How can a small helical protein cover greasy side chains spread over strands, loops and a helix, while also accommodating the charged groups beside them? That is the problem posed by this site on a polyketide cyclase from Planococcus. All structures and binding outcomes here are computed; none was measured.

Target sequence: MARAHQSIFIQAPIDEVFQFAKKPGNWTSFYNHLSKPEKIEGTGEAGTEVETVFSIVGLRFPVTINVVRCERSGEEGFWEGIITGSFIAHQKSHYRSMDGGTEAVFELEIDLPHSAFDRFTERLVYDRLERNTLRHTLENLKAACELER

Starting binder, 82 residues: GPTDPELFVEGMTNIFVAALLLDARIEDPGDPELGALVALIERAQRDAHDEMERIDDPDLKSKVREALRLMVAAFNEWRRQN

Predicted structure:
């Protein structure tokens, strides 16, 4: 199954980046199409459940996001979330402390119906997700974390 | 065949992906593919409506019909403003 991935270097310590990114209340500040959470059960750790909405081109897509991994160890951090509801998707985020800052890598996989998307179209979808959606998300996260410096 | 909720999720996923593609292309307003992306969203909406009409449970069908009506109206309003 194809997946989109993108990375960025953030000029901020990994603990600041990871703590900012894991809090559901902060997600709307860097995920462009994600609305303020309607319901949060948990604090951002694994087991947290968030009810929210993606709003894109005037369309609303209600979803539930379940955090299945949120681990900080050594010079690394890991986050994983499963999105269900209007669609099914899986995001993984990996953080590494390096060169006085943090490398952040986001991966996104959307469960695409085969009836509507052949393999070439699927690849085009993921190419656009990498260039636009993930790139903008990571640029927003970088800006948010670096403004506090 | 697929259950009624599964058919609705497939339709919603198609609309979501088309919306993401359109959103990614808006930054190039001269792009000849913009009309095709709008048409893809509208076709996905019509396909979701057709699948909704096949729902057997009348209470679920009514809820899905209202949701689709609101989605179509919201998208048409967005188009009018953009």
């Amino acid at each position: 199954m194809a997946r989109a991935h993108q990375s960025i270097f953030i000029q901020a310590p990994i603990d600041e980046v990871f703590q900012f990114a894991k809090k559901p209340g902060n997600w709307t500040s860097f995920y462009n199409h994600l609305s303020k959470p309607e319901k949060i059960e948990g604090t951002g750790e694994a087991g947290t459940e968030v009810e929210t909405v993606f709003s894109i081109v005037g369309l609303r897509f209600p979803v539930t996001i379940n955090v299945v991994r949120c681990e900080r160890s050594g010079e690394e951090g890991f986050w994983e979330g499963i999105i269900t509801g209007s669609f099914i998707a899986h995001q993984k985020s990996h953080y590494r402390s390096m060169d006085g800052g943090t490398e952040a890598v986001f991966e996104l996989e959307i469960d695409l119906p085969h009836s509507a998307f052949d393999r070439f179209t699927e690849r085009l979808v993921y190419d656009r997700l990498e260039r636009n959606t993930l790139r903008h998300t990571l640029e927003n996260l970088k800006a948010a974390c670096e403004l506090e410096r | 065949g697929p259950t009624d909720p599964e058919l609705f999720v497939e339709g919603m996923t198609n609309i979501f992906v088309a919306a993401l593609l359109l959103d990614a292309r808006i930054e190039d307003p001269g792009d000849p593919e913009l009309g095709a992306l709008v048409a893809l969203i509208e076709r996905a909406q019509r396909d979701a409506h057709d699948e909704m009409e096949r729902i057997d449970d009348p209470d679920l069908k009514s809820k899905v019909r209202e949701a689709l009506r609101l989605m179509v109206a919201a998208f048409n309003e967005w188009r009018r403003q953009n």

Each round mutates the baseline, the best binder so far, and is compared with it.

## Round 1: F16P

Problem: Phe16, in the binder's first helix, nestles among the target's Ile56, Phe61, Phe87 and Ile110. What does F16P do?

Solution: It causes a large predicted loss and is discarded. The binder can no longer be placed reliably. Proline probably both vacates the hydrophobic pocket and disrupts the helix, since it lacks a backbone NH.

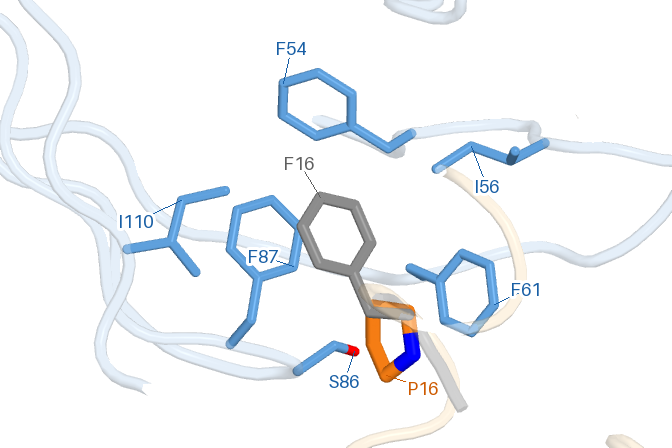
F16P near target Ile56, Phe61, Phe87 and Ile110, with the old side chain gray, the new one orange and target residues blue. Dashes in these pictures mark polar contacts in a single prediction; the text goes by what most predictions agree on, which may be fewer bonds.

## Round 2: T13N and Q45W

Problem: Binder Thr13, in helix 1, rests against target Phe87 and Pro113, while Gln45 in helix 2 grazes target Leu59. How do T13N and Q45W fare together?

Solution: Predicted binding is weaker, so the baseline stays. No dependable complex emerges. Asparagine may be too polar for these neighbours, or tryptophan too bulky.

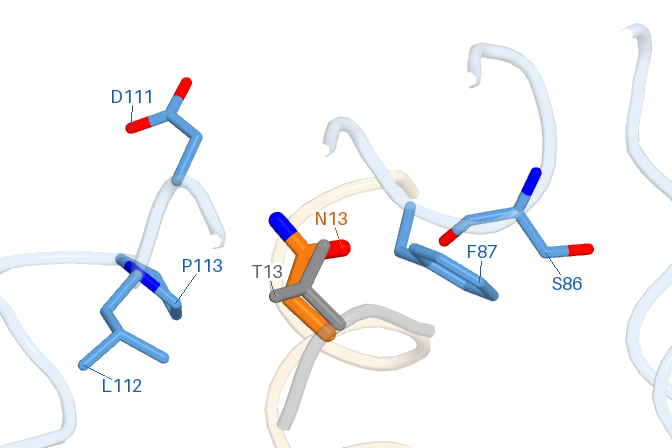
T13N beside target Phe87, Leu112 and Pro113.

## Round 3: T13W and F16R

Problem: Binder Thr13 meets target Phe87 and Pro113, and Phe16 fills the adjoining pocket. What follows from T13W with F16R?

Solution: Predicted affinity decreases sharply, and both are dropped. The binding mode becomes uncertain. Burying arginine's charge among hydrocarbons is a likely cost, though tryptophan could also crowd the interface.

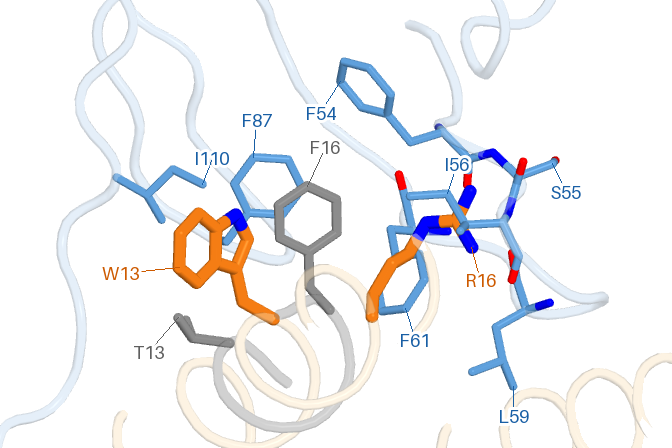
F16R and T13W laid onto the baseline's pose, near target Ile56, Phe61, Phe87 and Ile110.

## Round 4: L21M

Problem: Leu21, in binder helix 1, leans on target Val125 and Arg128. What happens with L21M?

Solution: The result is a predicted loss, and leucine stays. Methionine keeps both partners and binder Val17 reaches target Ile110, so the contacts do not explain it. Holding the more flexible side chain still may cost more.

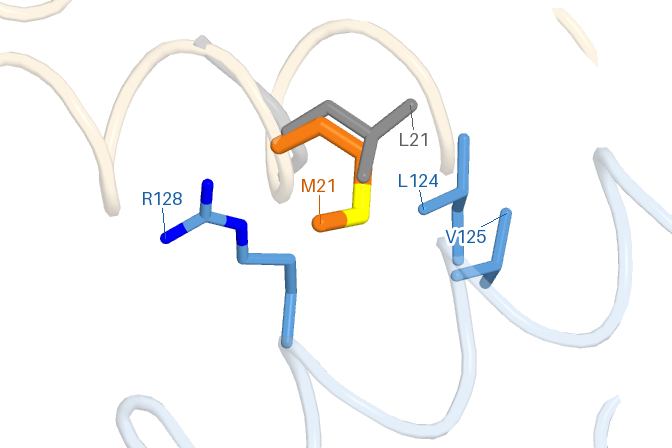
L21M beside target Leu124, Val125 and Arg128.

## Round 5: E10Y and M12F

Problem: Early in binder helix 1, Glu10 contacts target Pro113, and Met12 contacts target Phe61 and Ser86. What do E10Y and M12F bring?

Solution: Predicted affinity decreases, and neither is kept. Tyr10 retains Pro113, but Phe12 holds only Ser86. The binder gains contacts with target Leu112, Phe117 and the Ser86 backbone while losing some with Val57 and Gly58, suggesting that the rings shift its seating.

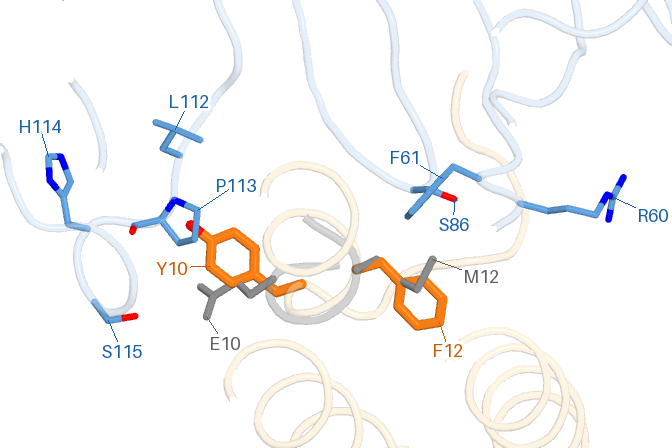
M12F and E10Y near target Phe61, Ser86 and Pro113.

## Round 6: T13L and I15L

Problem: Binder Thr13 lies against target Phe87 and Pro113, and Ile15 against target Phe61. How does the complex respond to T13L with I15L?

Solution: Predicted binding is much weaker, and the baseline stands. The variant has no convincing placement. Both mutations remove branching next to the backbone, so shape may matter more here than hydrophobicity, but their effects cannot be separated.

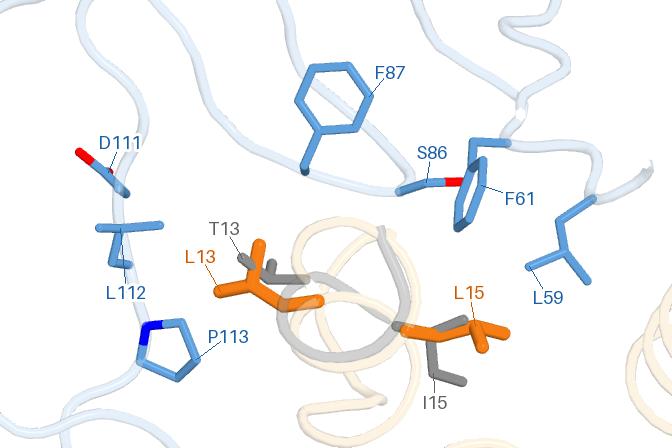
T13L and I15L near target Phe61, Phe87 and Pro113.

## Round 7: F16W and E27Y

Problem: Binder Phe16 occupies the pocket by target Phe61 and Phe87. Farther along helix 1, Glu27 brushes target Asn132 and His136. What comes of F16W with E27Y?

Solution: A large predicted loss rules out the pair. Without a trustworthy structure the cause is open: tryptophan may overfill the pocket, or tyrosine may suit the polar edge less than glutamate does.

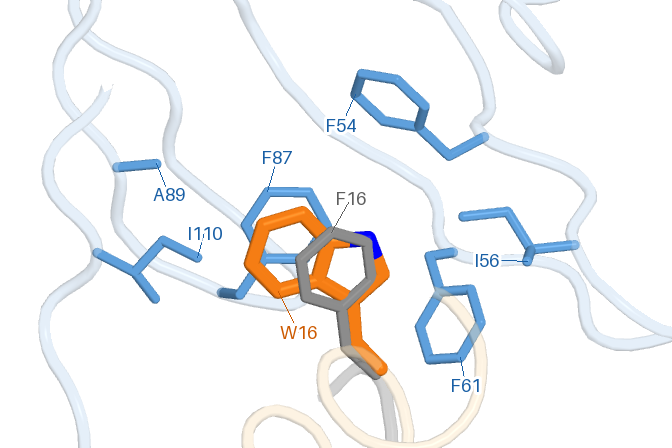
F16W among target Ile56, Phe61, Phe87 and Ile110.

## Round 8: L20S

Problem: Leu20, in binder helix 1, sits against target Ile56. What is the effect of L20S?

Solution: Predicted binding weakens, so leucine remains. Serine hardly reaches Ile56, and a small polar group probably covers this nonpolar surface poorly.

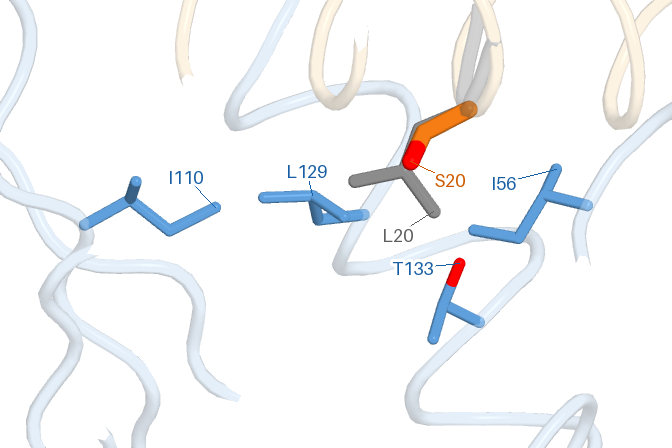
L20S near target Ile56, Ile110 and Leu129.

## Round 9: N14F and A36P

Problem: Asn14, in binder helix 1, skims target Pro113, Ala116 and Phe117. Ala36, in helix 2, has no lasting target partner. What do N14F and A36P do?

Solution: They give a large predicted gain and enter the baseline. Phe14 settles onto the residues that asparagine skimmed, while Pro36 only grazes target Leu124. Binder Val9 picks up target Ile88 and Leu20 picks up Leu129, although Phe75 leaves target Val57 and Leu59. Burying a nonpolar patch under the ring is a plausible reason, but proline may contribute.

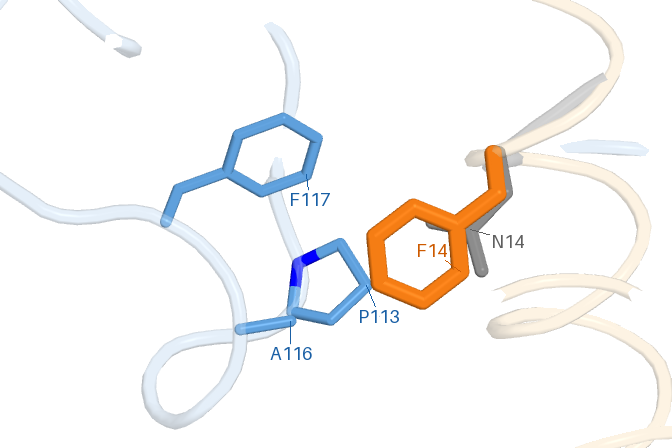
N14F beside target Pro113, Ala116 and Phe117.

## Round 10: F8L and R43N

Problem: Binder Phe8, in helix 1, lightly touches target Gly85. Arg43, in helix 2, hydrogen-bonds to target Thr121 and the Ala116 backbone. How do F8L and R43N fare?

Solution: Predicted affinity decreases steeply, and both are rejected. The binder's position becomes unclear. Asparagine is probably too short to reproduce arginine's hydrogen bonds, though losing the Phe8 ring could also matter.

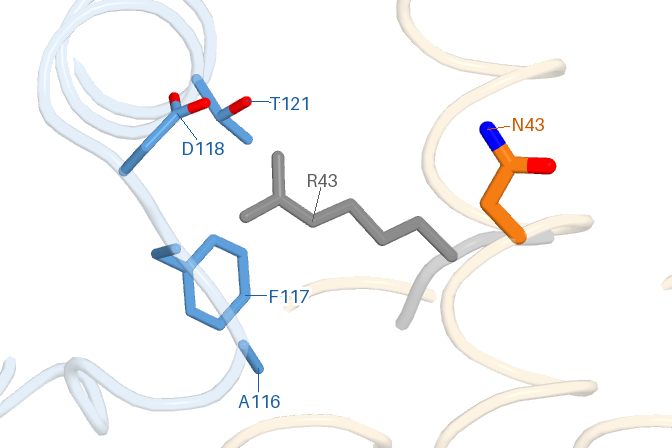
R43N near target Ala116, Phe117 and Thr121.

## Round 11: L37I and A74R

Problem: Leu37, in binder helix 2, contacts target Leu124 and Arg128, while Ala74 in helix 3 just reaches target Val57. What follows from L37I with A74R?

Solution: Predicted binding is stronger, and both carry forward. Ile37 keeps the same partners, Arg74 hydrogen-bonds to the Val57 backbone, and binder Pro36 now meets target Phe120. Either the new bond or adjusted helix 2 packing could be responsible.

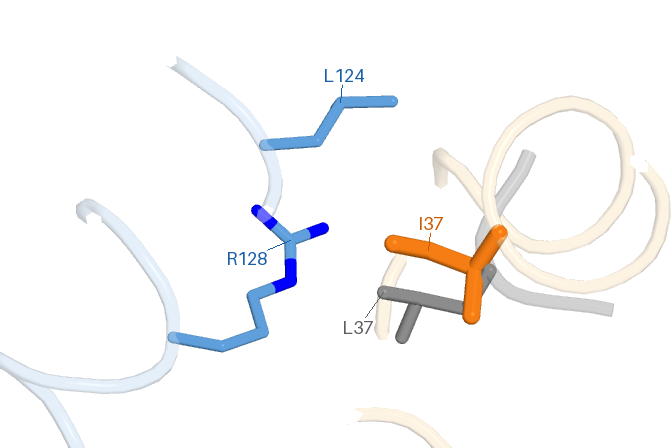
L37I beside target Leu124 and Arg128.

## Round 12: R25L

Problem: Arg25, late in binder helix 1, makes no persistent target contact in this baseline. Does R25L matter?

Solution: Predicted affinity increases, giving a new baseline. Leu25 has no regular partner either, so the effect seems indirect. Binder Glu33 gains a salt bridge to target Arg123 and Glu27 meets target His136, while some packing on target Leu124, Arg128 and Asn132 is lost. Removing a positive charge may ease repulsion from this arginine-rich helix, whose Arg128 lies near binder Arg25 in the starting design.

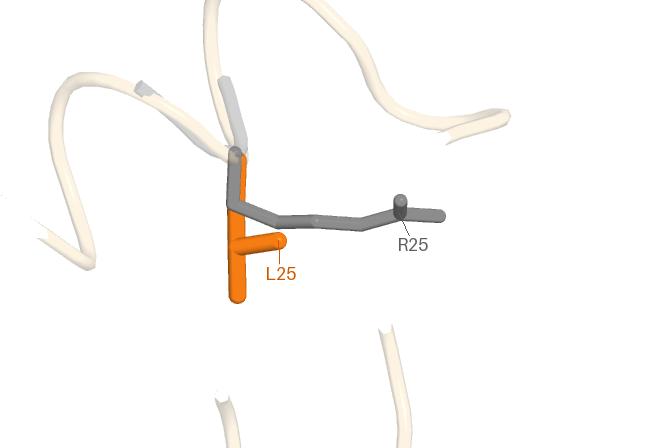
R25L, with no target residue close enough to be drawn.

## Round 13: L20F

Problem: Binder Leu20 now touches target Ile56 and Leu129. What does L20F change?

Solution: Predicted binding is about the same, so the baseline holds. Phe20 keeps Leu129 and trades Ile56 for target Arg128. Together with L20S, this suggests that the position needs hydrophobic bulk but tolerates different shapes.

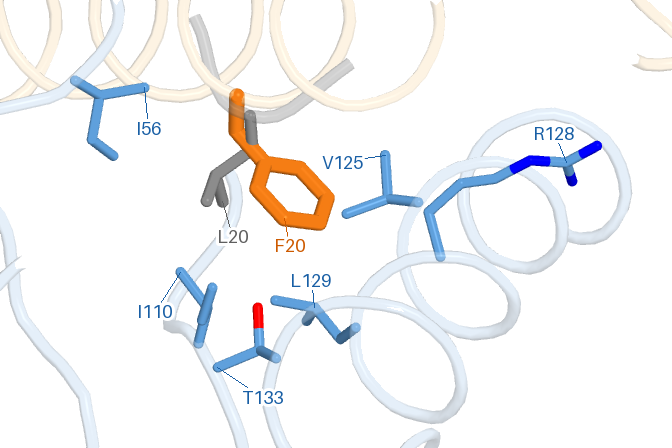
L20F near target Ile56, Arg128 and Leu129.

## Round 14: I15V and L22F

Problem: In binder helix 1, Ile15 rests on target Phe61 and Leu22 on target Val57. What about I15V with L22F?

Solution: There is no clear predicted gain or loss, and neither is adopted. Each new residue keeps its partner. Valine preserves isoleucine's branching, and position 22 apparently has room for a ring.

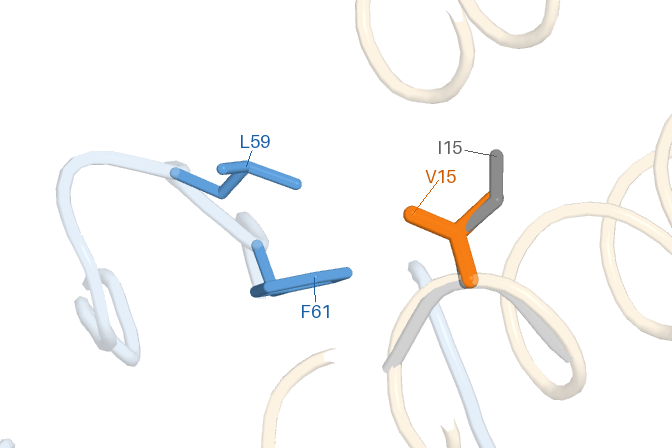
I15V beside target Leu59 and Phe61.

## Round 15: F8E

Problem: Binder Phe8 makes glancing contact with target Gly85 and Ser86. How does F8E fare?

Solution: Predicted affinity is essentially unchanged, and Phe8 stays. Glutamate finds no stable partner. The ring seems dispensable, which points toward R43N in round 10 without proving that leucine at position 8 is harmless.

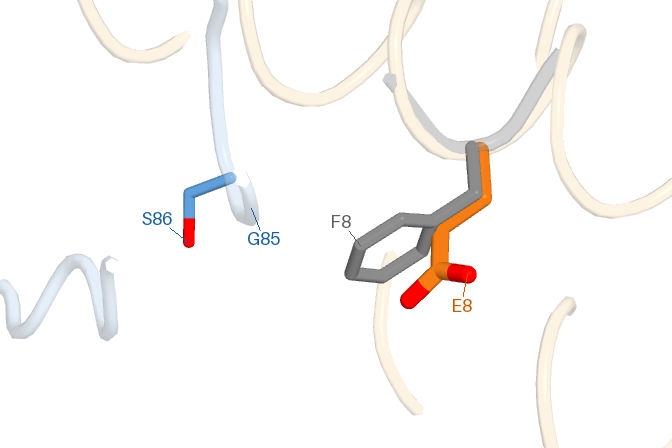
F8E near target Gly85 and Ser86.

## Round 16: E10R and R74A

Problem: Binder Glu10 now only brushes target Pro113, while Arg74 lies against target Val57 and bonds to its backbone. What do E10R and R74A do?

Solution: Predicted binding holds level, and the baseline is retained. Arg10 has no consistent contact, and Ala74 loses the hydrogen bond. Unless the mutations offset each other, that bond adds little, perhaps because water can replace it.

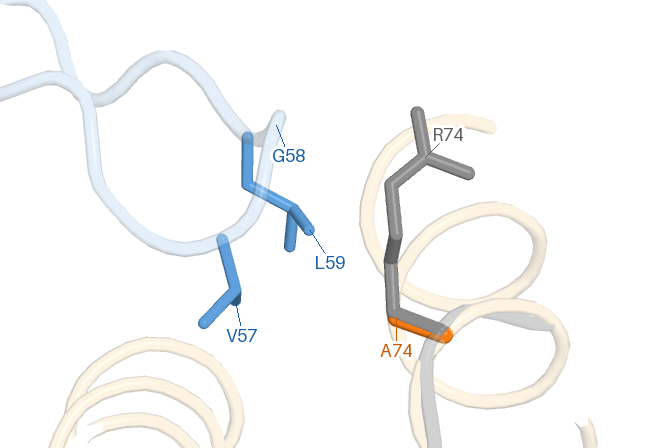
R74A near target Val57, Gly58 and Leu59.

## Round 17: E33D and R74A

Problem: Glu33, in a binder loop, forms salt bridges with target Arg123 and Arg128, touches Leu124 and sits near the like-charged Asp127. Binder Arg74 bonds to target Val57. What results from E33D with R74A?

Solution: Predicted affinity scarcely moves, so neither is taken up. Asp33 keeps Leu124 and the Arg128 bridge but loses Arg123, and Ala74 again gives up its hydrogen bond. Both lost interactions appear expendable.

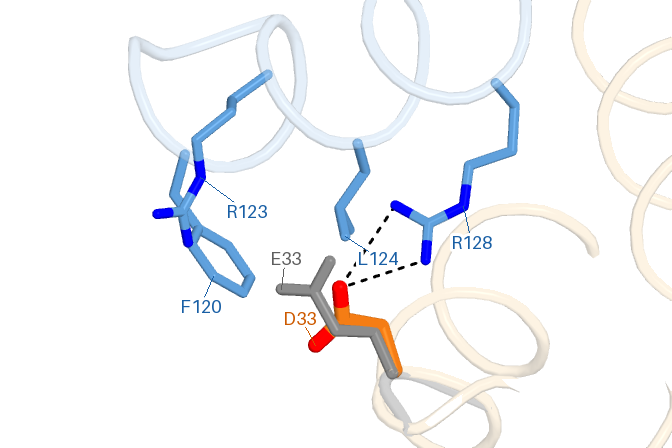
E33D near target Arg123, Leu124 and Arg128.

## Round 18: P36A and D47A

Problem: In binder helix 2, Pro36 lies on target Phe120 and Asp47 grazes target Ala116. What happens with P36A and D47A?

Solution: Predicted binding is much as before, and the baseline stays. Ala36 still meets Phe120, while Ala47 has no lasting contact. Proline seems unnecessary here, making N14F the likelier source of the predicted gain in round 9.

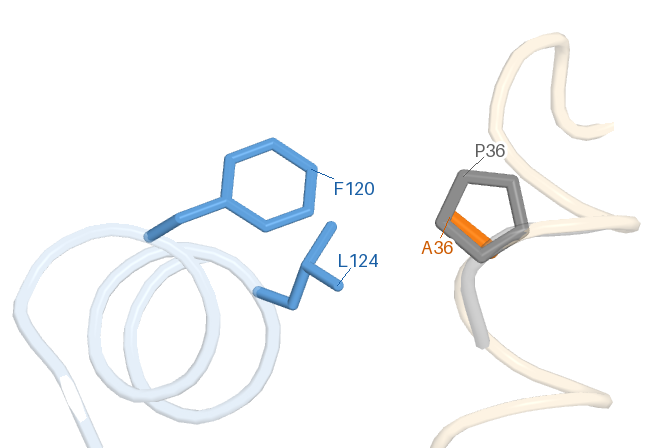
P36A beside target Phe120 and Leu124.

## What this target wants

The best design is the baseline from round 12. It carries N14F, R25L, A36P, L37I and A74R, and its predicted binding is much stronger than that of the start.

Final sequence: GPTDPELFVEGMTFIFVAALLLDALIEDPGDPELGPIVALIERAQRDAHDEMERIDDPDLKSKVREALRLMVARFNEWRRQN

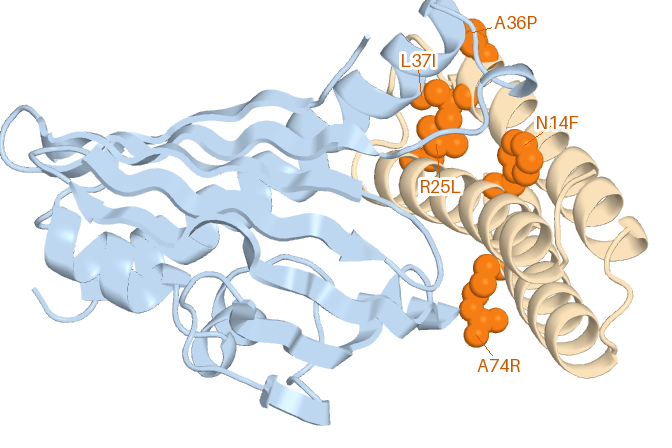
The final complex, with the target pale blue, the binder pale orange and side chains that differ from the start as orange spheres.

The predictions favor a hydrophobic first helix as the core of the interface. Binder Phe16 fills the pocket of target Ile56, Phe61, Phe87 and Ile110, and an aromatic ring at binder position 14 covers target Pro113, Ala116 and Phe117. Position 20 needs a sizeable nonpolar side chain, and position 21 prefers leucine to methionine.

Around that core, the favored binder pairs acidic Glu27, Asp31 and Glu33 with the target's arginines, and uses Asp23 and Arg43 to hydrogen-bond to target His33 and the Ala116 backbone, respectively. Binder positions 22, 36, 47 and 74 appear more forgiving.

In the binder, the predictions argue against proline at 16, serine at 20 and arginine at 25. Any other replacement of Phe16, or of Thr13 or Arg43, also looks risky, although that evidence comes only from paired mutations.